# Varying a nanobody against a Nocardiaceae acyl carrier protein

The target, an acyl carrier protein from Nocardiaceae: MATQFTLEDLRRILREGSGDSAGLDGDFAEIEFETLGYESLALLETTSRIKREFGVTLDDDAVVAATTPQQLVDLVNTALLADAQAP

The starting nanobody, numbered sequentially along the chain: QVQLQESGGGLVQAGSSLRLACAATGSITRFSLMGWYRQAPGKQRGMVAIIFSKGIPNYADSVKGRFTISRDNAKNTVYLQMNSLKPEDTATYYCHALSSNSSSSSDSYELYWGQGTQVTVSS

Predicted structure:
């Protein structure tokens, strides 16, 4: 199981599952998903892939609160670290 | 060294309110995300609420409409207002804070935890 989730992991998953955007080619961490062309349904599909690939527990409503790629990365890493520290 | 200290737990009757606080001290870094997890005996630790540095909150379904998370960035403190408490809210509540590296190519994250504060809700 991966020990962390990166912006590069997110870039890959967005391209593979929800389609490519020219905005993904550069520094996209603080560009809102809506500005990048990804809406809530696409983000839920992306999150489903993240949950399966990384084995992380994520609430779908928590994902909707992450409006930028950096926020989503932070959310996923919090969940990964918390899961790793489970009793 | 960063330390998180929770306060505000206790024993209350169902329907009561409590307010938890968690203050970060030590070598203070930028926390992109702070929040609360809880764990009841024999159960896995579960997310209760999180709040991003820009103040955007998120909640587990079981607490939506009853709990409110807020943060004071000047004091590096996160709060959890817990209203309409139920016996199923009984747990040890753990504050957490995520320190993130500002470099997008450096994937160094640290998750800090408090020692926990007990919340017990009797029926």
């Amino acid at each position: 199981m991966a020990t962390q989730f990166t912006l590069e992991d997110l870039r890959r998953i967005l391209r593979e599952g929800s389609g490519d955007s020219a905005g993904l080619d550069g520094d996209f961490a603080e560009i809102e998903f809506e500005t990048l062309g990804y809406e809530s349904l696409a983000l839920l599909e992306t999150t489903s892939r993240i949950k399966r690939e990384f084995g992380v527990t994520l609430d779908d409503d928590a994902v909707v609160a992450a409006t930028t790629p950096q926020q989503l990365v932070d959310l996923v890493n919090t969940a990964l670290l918390a899961d790793a520290q489970a009793p | 060294q960063v330390q998180l200290q929770e306060s505000g737990g206790g024993l209350v009757q169902a329907g009561s309110s409590l307010r938890l606080a968690c203050a970060a001290t030590g070598s203070i870094t930028r926390f992109s995300l702070m929040g609360w997890y809880r764990q009841a005996p024999g159960k896995q630790r579960g997310m209760v609420a999180i709040i991003f540095s820009k103040g955007i909150p998120n909640y587990a379904d079981s607490v939506k409409g009853r709990f409110t998370i807020s943060r004071d960035n000047a004091k590096n403190t996160v709060y959890l207002q817990m209203n309409s408490l139920k016996p199923e809210d009984t747990a040890t509540y753990y504050c957490h804070a995520l320190s993130s590296n500002s470099s997008s190519s450096s994937d160094s994250y640290e998750l800090y935890w408090g020692q926990g504060t007990q919340v017990t809700v009797s029926s």

All structures and effects here come from comparing computed models of the interface, not from measurement.

## N to Y at position 58, L to S at 98

Q: The binder's N58 (CDR2) hydrogen-bonds to the target backbone at D61 and A62 and touches A62 and A65. Its L98 (CDR3) rests on target D74. Do these replacements damage binding?

A: They do; predicted binding suffers badly, and no reliable complex emerges. Tyrosine may crowd the alanines, or serine may leave a gap at D74.

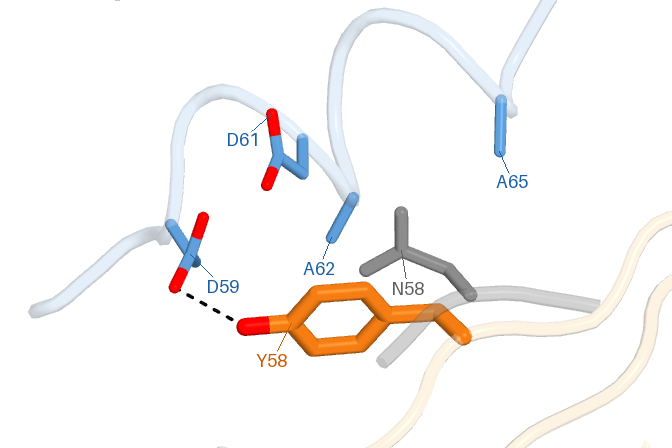
N to Y at position 58 near target D59, D61, A62 and A65, with the old side chain gray, the new one orange and target residues blue. Only one of the repeated predictions is pictured each time, with dashes for its possible hydrogen bonds; the text follows the consensus of the predictions, so the two can differ.

## L to Q at position 98, S to A at 108

Q: Binder L98 lies on target D74, while S108 (CDR3) only grazes Q4. How does this mutant rate?

A: Very harmful, most likely: the model cannot place it with confidence. Both mutants so far make position 98 polar, which casts suspicion there.

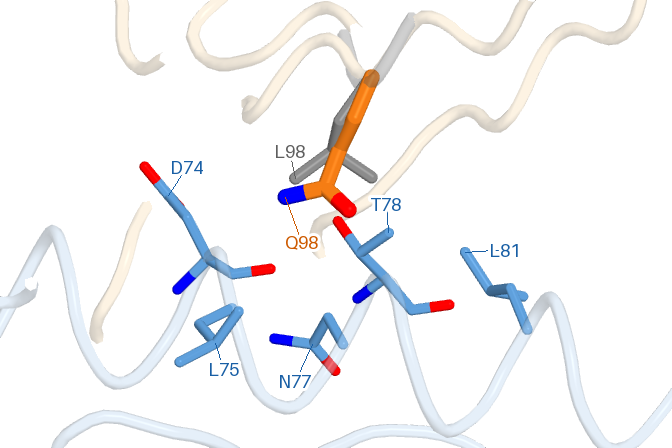
L to Q at position 98, overlaid on the earlier pose, near target D74, L75, N77, T78 and L81.

## L to D at position 33, F to Y at 52

Q: Binder L33 (CDR1) touches target L75, and F52 (CDR2) covers A65, A66 and Q71. Is binding affected?

A: It seems so: predicted binding weakens. D33 hydrogen-bonds to T78 and Y52 to the Q71 backbone, but they leave L75 and the alanines. The new bonds probably don't repay that lost nonpolar contact.

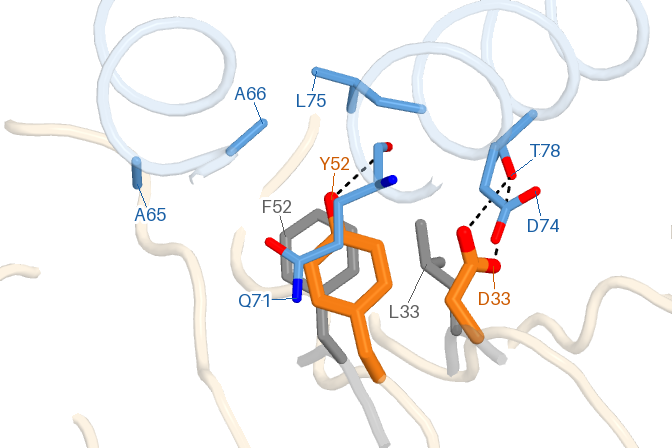
The replacements at 33 and 52, near target A65, A66, Q71, L75 and T78.

## F to L at position 52, S to R at 104

Q: Binder F52 spans target A65, A66 and Q71, while S104 (CDR3) has no lasting contact. Does this pair hurt binding?

A: It does; modelled binding suffers. L52 keeps only Q71, and R104 finds no partner. Leucine is probably too small to cover the patch.

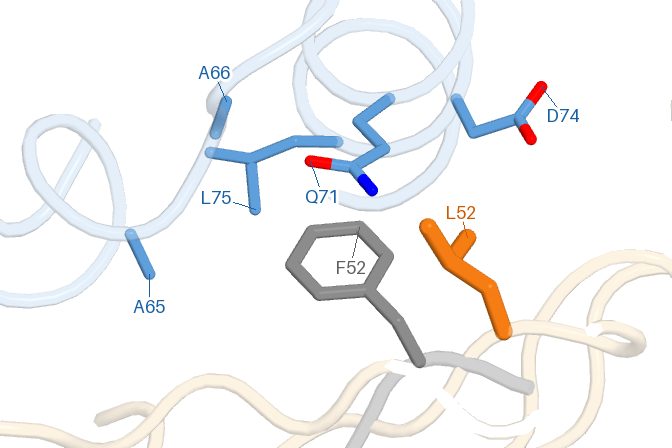
F to L at position 52, near target A65, A66 and Q71.

## L to I at position 33, Y to F at 109

Q: Binder L33 meets target L75. Y109 (CDR3) hydrogen-bonds to Q70 and lies against V73 and N77. How does this change rate?

A: Beneficial, the model suggests, and this becomes the parent sequence. I33 touches both D74 and L75, while F109 trades the Q70 bond for contact with Q4. Binder S100 and R45 also gain hydrogen bonds, to D74 and the Q85 backbone. Closer packing may explain the gain.

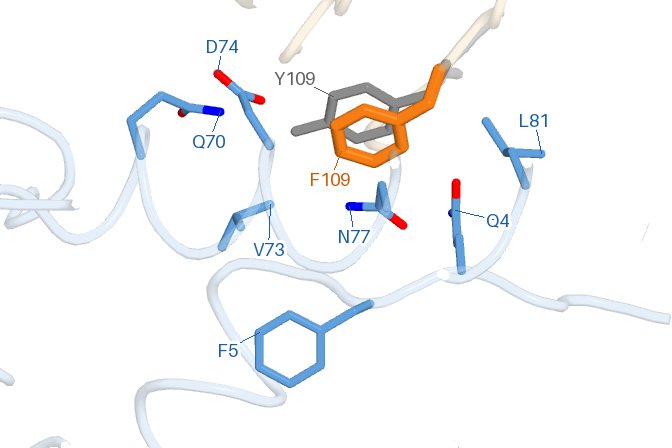
Y to F at position 109, near target Q4, Q70, V73 and N77.

## F to L at position 52, F to H at 109

Q: The binder's F52 covers target A65, A66 and Q71, and F109 meets Q4, V73 and N77. Does replacing both affect binding?

A: Apparently: computed binding weakens. H109 hydrogen-bonds to D74 and N77 but leaves Q4 and V73. L52 again misses the alanines, making it a plausible culprit.

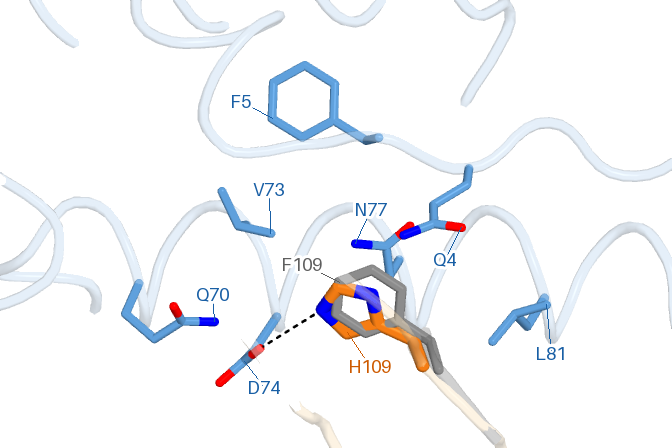
F to H at position 109, near target Q4, V73, D74 and N77.

## S to T at position 32, D to E at 107

Q: Binder S32 (CDR1) hydrogen-bonds to target D74, and D107 (CDR3) makes a backbone hydrogen bond with Q4. Does binding suffer?

A: It doesn't; predicted binding is stable, and the parent sequence stays. T32 keeps the D74 bond, while E107 shifts to T6 and L7, bonding to the L7 backbone. One contact seems to stand in for another.

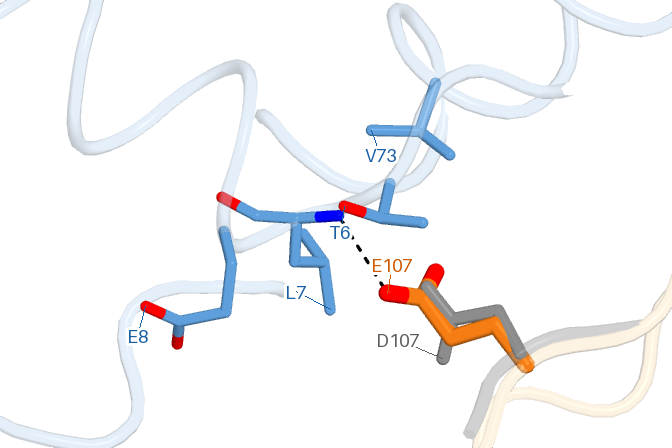
D to E at position 107, near target T6, L7 and E8.

## S to L at position 32, S to I at 108

Q: Binder S32 bonds to target D74, and S108 skims Q4. How do larger, nonpolar residues rate here?

A: Very harmful, by prediction. L32 touches D74 without bonding, and I108 still hardly reaches Q4. Binder S100 also loses its D74 bond, so leucine's bulk may disturb that region.

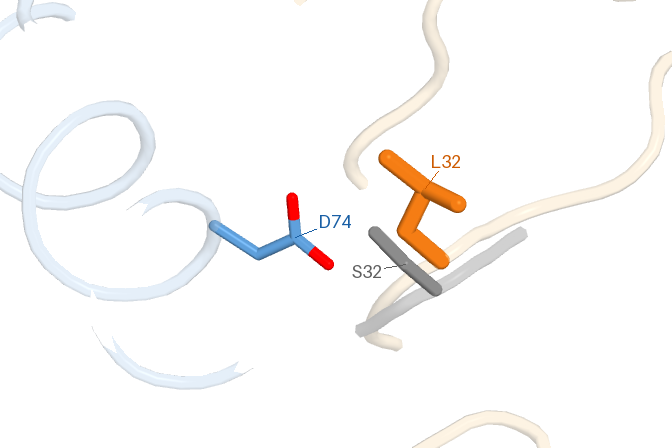
S to L at position 32, beside target D74.

## P to F at position 57, L to N at 98, L to I at 111

Q: Binder P57 (CDR2) brushes target A65, L98 sits on D74, and L111 (CDR3) lies on L81 and A82. Do these replacements affect binding?

A: They seem to: predicted binding weakens sharply, with no dependable pose. A polar residue at 98 is again suspect, though either companion could contribute.

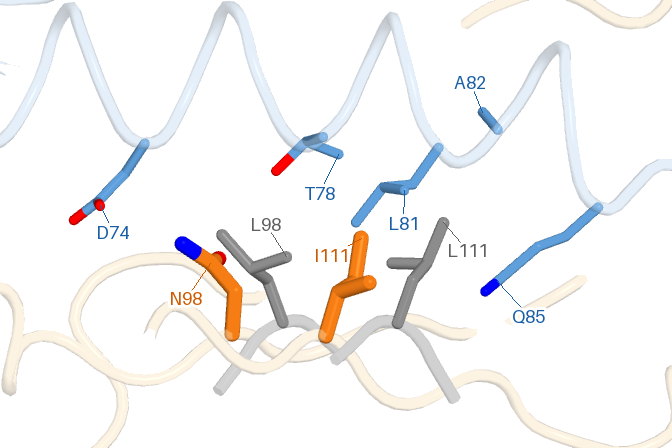
The replacements at 98 and 111, near target D74, T78, L81 and A82.

## L to I at position 98, F to V at 109

Q: Binder L98 contacts target D74, and F109 lies against Q4, V73 and N77. Does this mutant damage binding?

A: It does; modelled binding suffers greatly, and the pose becomes uncertain. Isoleucine is nonpolar too, so leucine's shape may matter at 98, or valine may be too short to replace the ring.

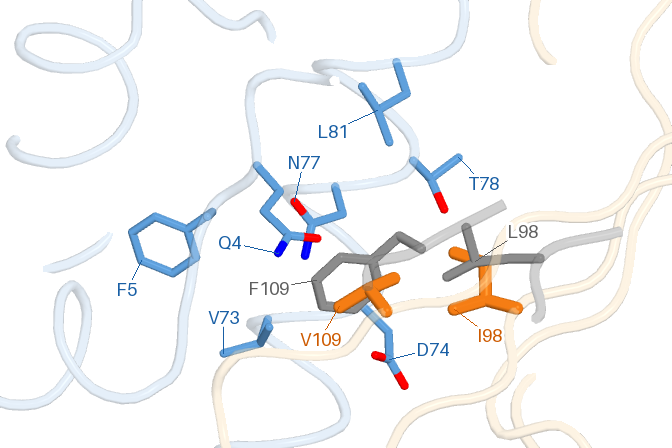
The replacements at 98 and 109, near target Q4, V73, D74 and N77.

## Y to L at position 59, S to R at 100

Q: Binder Y59 (CDR2) scarcely meets target D59, and S100 (CDR3) hydrogen-bonds to D74. How does this pair rate?

A: Beneficial, according to the model, and both join the parent sequence. R100 forms a salt bridge with D74 and lies along Q70, while binder F109 also settles on D74. L59 has no persistent contact, so pairing a positive charge with the aspartate is the likelier cause.

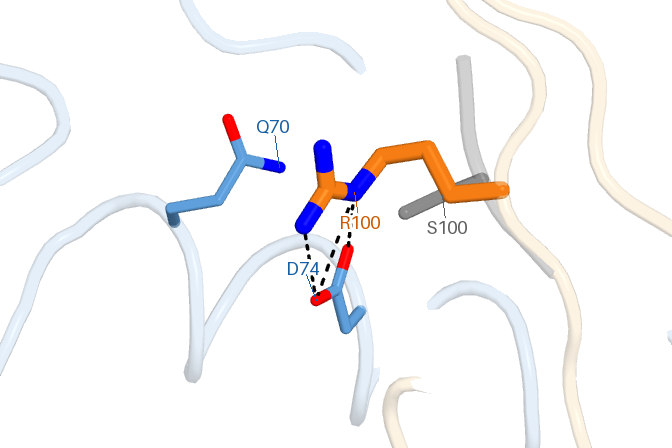
S to R at position 100, beside target Q70 and D74.

## F to L at position 52, L to N at 111

Q: Binder F52 covers target A65, A66 and Q71, and L111 rests on L81 and A82. Is binding affected?

A: It appears so: predicted binding falls steeply, and no convincing complex forms. Earlier L52 mutants kept a pose, so polar asparagine facing the nonpolar L81 and A82 probably adds to the harm.

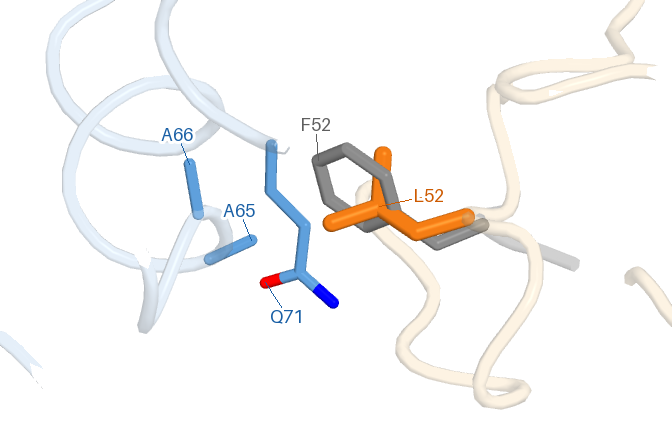
F to L at position 52, near target A65, A66 and Q71.

## I to F at position 33, F to P at 52, D to N at 107

Q: Binder I33 touches target D74 and L75, F52 covers A65, A66 and Q71, and D107 has a backbone bond with Q4. Does this combination hurt binding?

A: It does; computed binding suffers. P52 and N107 hardly reach the target. F33 extends to A65 and Q71, but apparently cannot make up for the ring missing at 52.

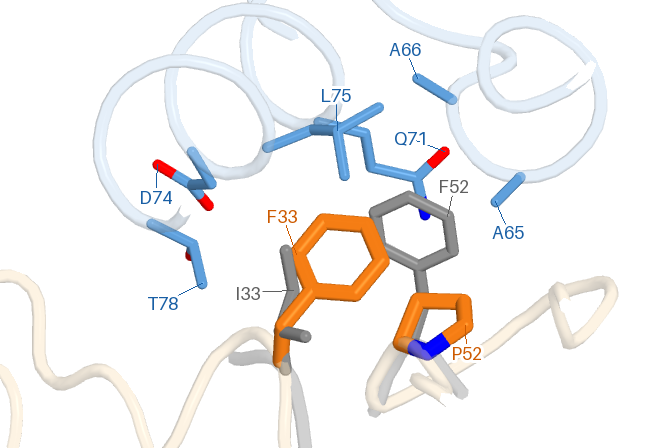
The replacements at 33 and 52, near target A65, A66, Q71, D74 and L75.

## I to L at position 33, R to Q at 100, F to I at 109

Q: Binder I33 meets target D74 and L75, R100 pairs with D74, and F109 touches Q4, D74 and N77. How does this mutant rate?

A: Very harmful, most likely. L33 swaps L75 for T78, Q100 makes no stable contact, and I109 keeps only Q4. Losing the salt bridge and the ring together probably loosens the modelled hold around D74.

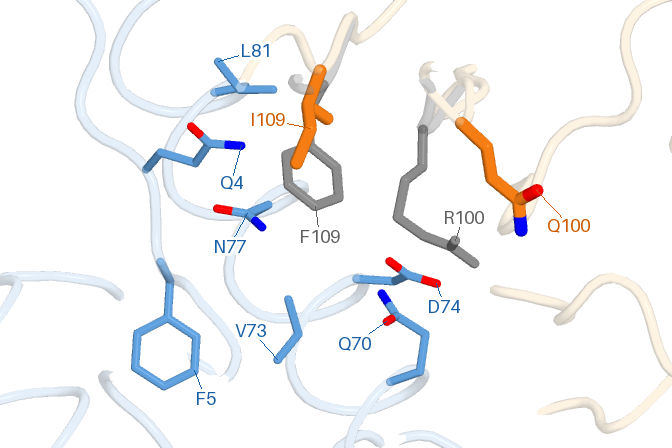
The replacements at 100 and 109, near target Q4, Q70, D74 and N77.

## S to A at position 32, N to A at 58

Q: Binder S32 hydrogen-bonds to target D74. N58 bonds to the backbone of target D61 and A62 and also touches A65. Does trimming both affect binding?

A: It seems to: predicted binding improves, and this becomes the parent sequence. The hydrogen bonds vanish, but A32 rests on D74 and A58 on A62. Binder I50 and K64 gain packing against target A62 and D61, so small side chains may let the surfaces sit closer.

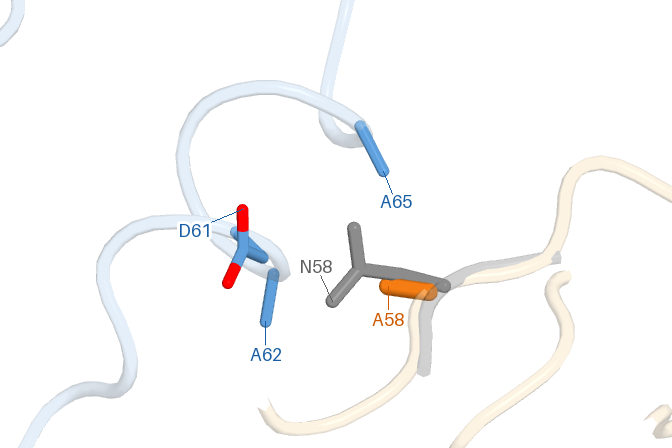
N to A at position 58, near target D61, A62 and A65.

## F to W at position 52, P to Y at 57, L to F at 111

Q: Binder F52 covers target A65, A66 and Q71, P57 grazes A65, and L111 lies on L81 and A82. Does the added bulk damage binding?

A: It doesn't; modelled binding improves, and the parent sequence takes all three. W52 keeps the old contacts and hydrogen-bonds to the Q71 backbone. F111 and binder I33 both extend to T78, while Y57 stays peripheral. Broader rings probably cover these small target residues better.

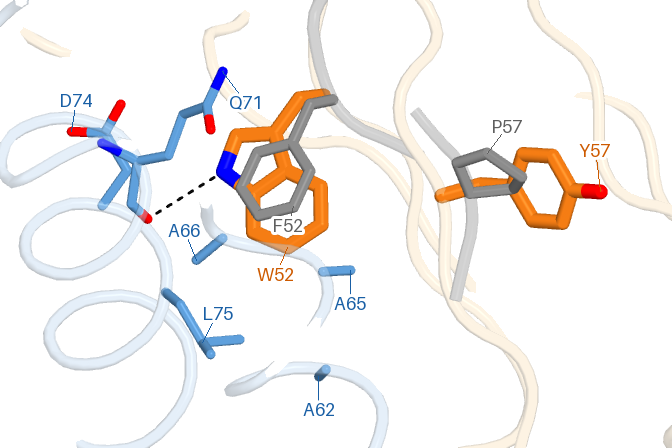
The replacements at 52 and 57, near target A62, A65, A66 and Q71.

## W to F at position 52, F to Y at 109, F to Y at 111

Q: Binder W52 covers target A65, A66 and Q71 and bonds to the Q71 backbone. F109 touches V73, D74 and N77, and F111 touches T78, L81 and A82. How does this exchange of rings rate?

A: Harmful, the prediction suggests. F52 lacks the backbone bond, Y109 bonds to D74 but leaves V73, and Y111 adds Q85. Binder R45 gains a salt bridge with D83, while I33 and Y37 lose T78 and A82. The new polar contacts apparently don't offset the losses.

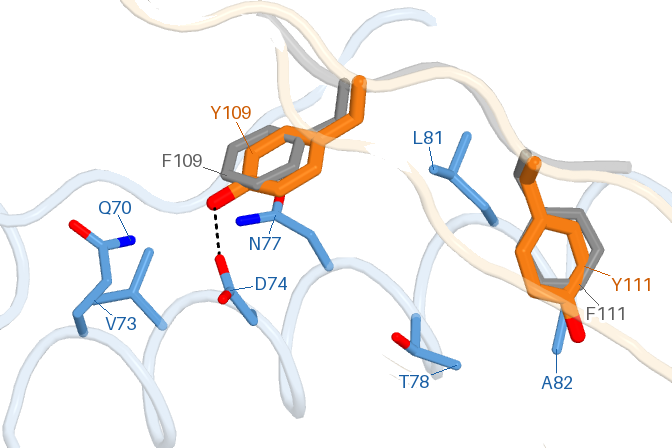
The replacements at 109 and 111, near target V73, D74, N77, T78, L81 and A82.

## S to Y at position 108, F to H at 109

Q: Binder S108 skims target Q4, and F109 lies on V73, D74 and N77. Is binding affected?

A: It doesn't appear to be in the model, and the parent sequence stays. Y108 remains marginal, while H109 hydrogen-bonds to Q4, D74 and N77. These bonds may balance lost packing, including that of binder I33 on L75 and T78.

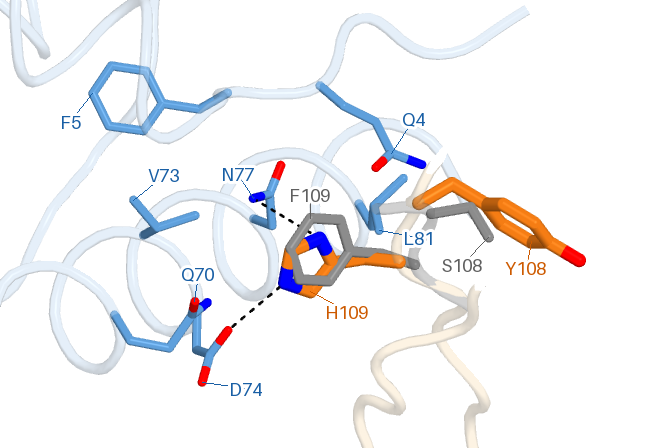
The replacements at 108 and 109, near target Q4, V73, D74 and N77.

## Y to V at position 57, A to I at 58

Q: Binder Y57 brushes target A65, and A58 sits on A62. Do these replacements hurt binding?

A: They do; predicted binding suffers. V57 remains peripheral. I58 reaches A65 and L75, but binder I33, M47 and I50 lose L75, D59 and A62, respectively. Isoleucine seems to wedge its neighbours away.

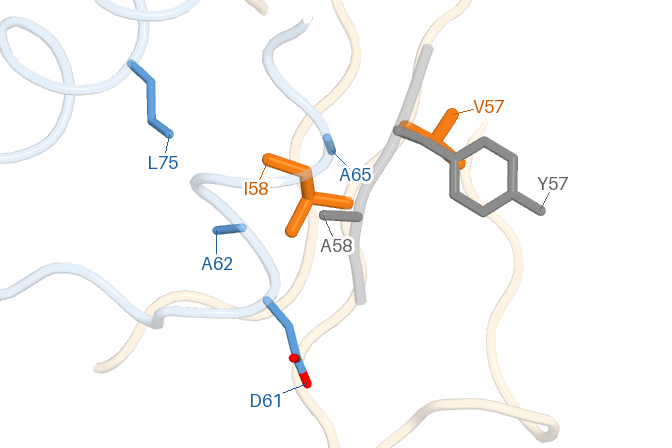
The replacements at 57 and 58, near target D61, A62, A65 and L75.

## The resulting design and the target's preferences

The best design overall, predicted to bind far better than the start, is: QVQLQESGGGLVQAGSSLRLACAATGSITRFAIMGWYRQAPGKQRGMVAIIWSKGIYALADSVKGRFTISRDNAKNTVYLQMNSLKPEDTATYYCHALSRNSSSSSDSFEFYWGQGTQVTVSS

It carries A32, I33, W52, Y57, A58, L59, R100, F109 and F111. These arrived in groups, so their individual contributions are inferred.

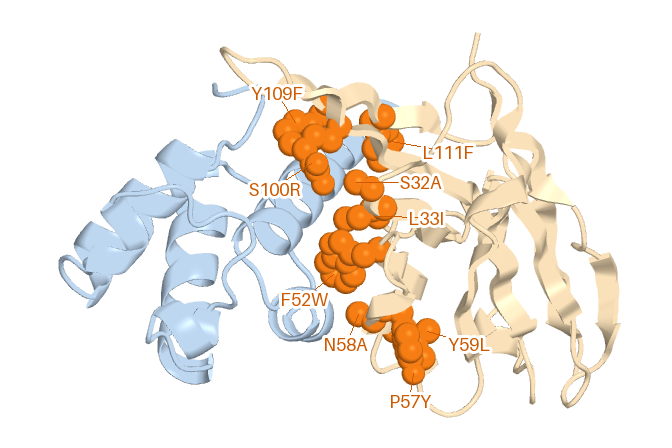
The whole final complex, with the target pale blue, the binder pale orange and side chains that differ from the start as orange spheres.

The predictions favor surrounding target D74 with a positive charge and close packing: binder R100 supplies the salt bridge, with A32, I33 and L98 alongside. They also favor rings at three binder positions: tryptophan at 52 over target A65, A66 and Q71, phenylalanine at 109 against V73 and N77, and phenylalanine at 111 over T78, L81 and A82. Histidine can serve at 109. In the framework, binder K64 pairs with target D61, and W113 covers A82, Q85 and P87.

The models prefer small residues at binder positions 32 and 58. They argue against shrinking the rings at 52 and 109, putting aspartate at 33 or asparagine at 111, and replacing L98, since every mutant that changes it loses a reliable pose. Extra hydrogen bonds bring no predicted gain here when they cost nonpolar packing.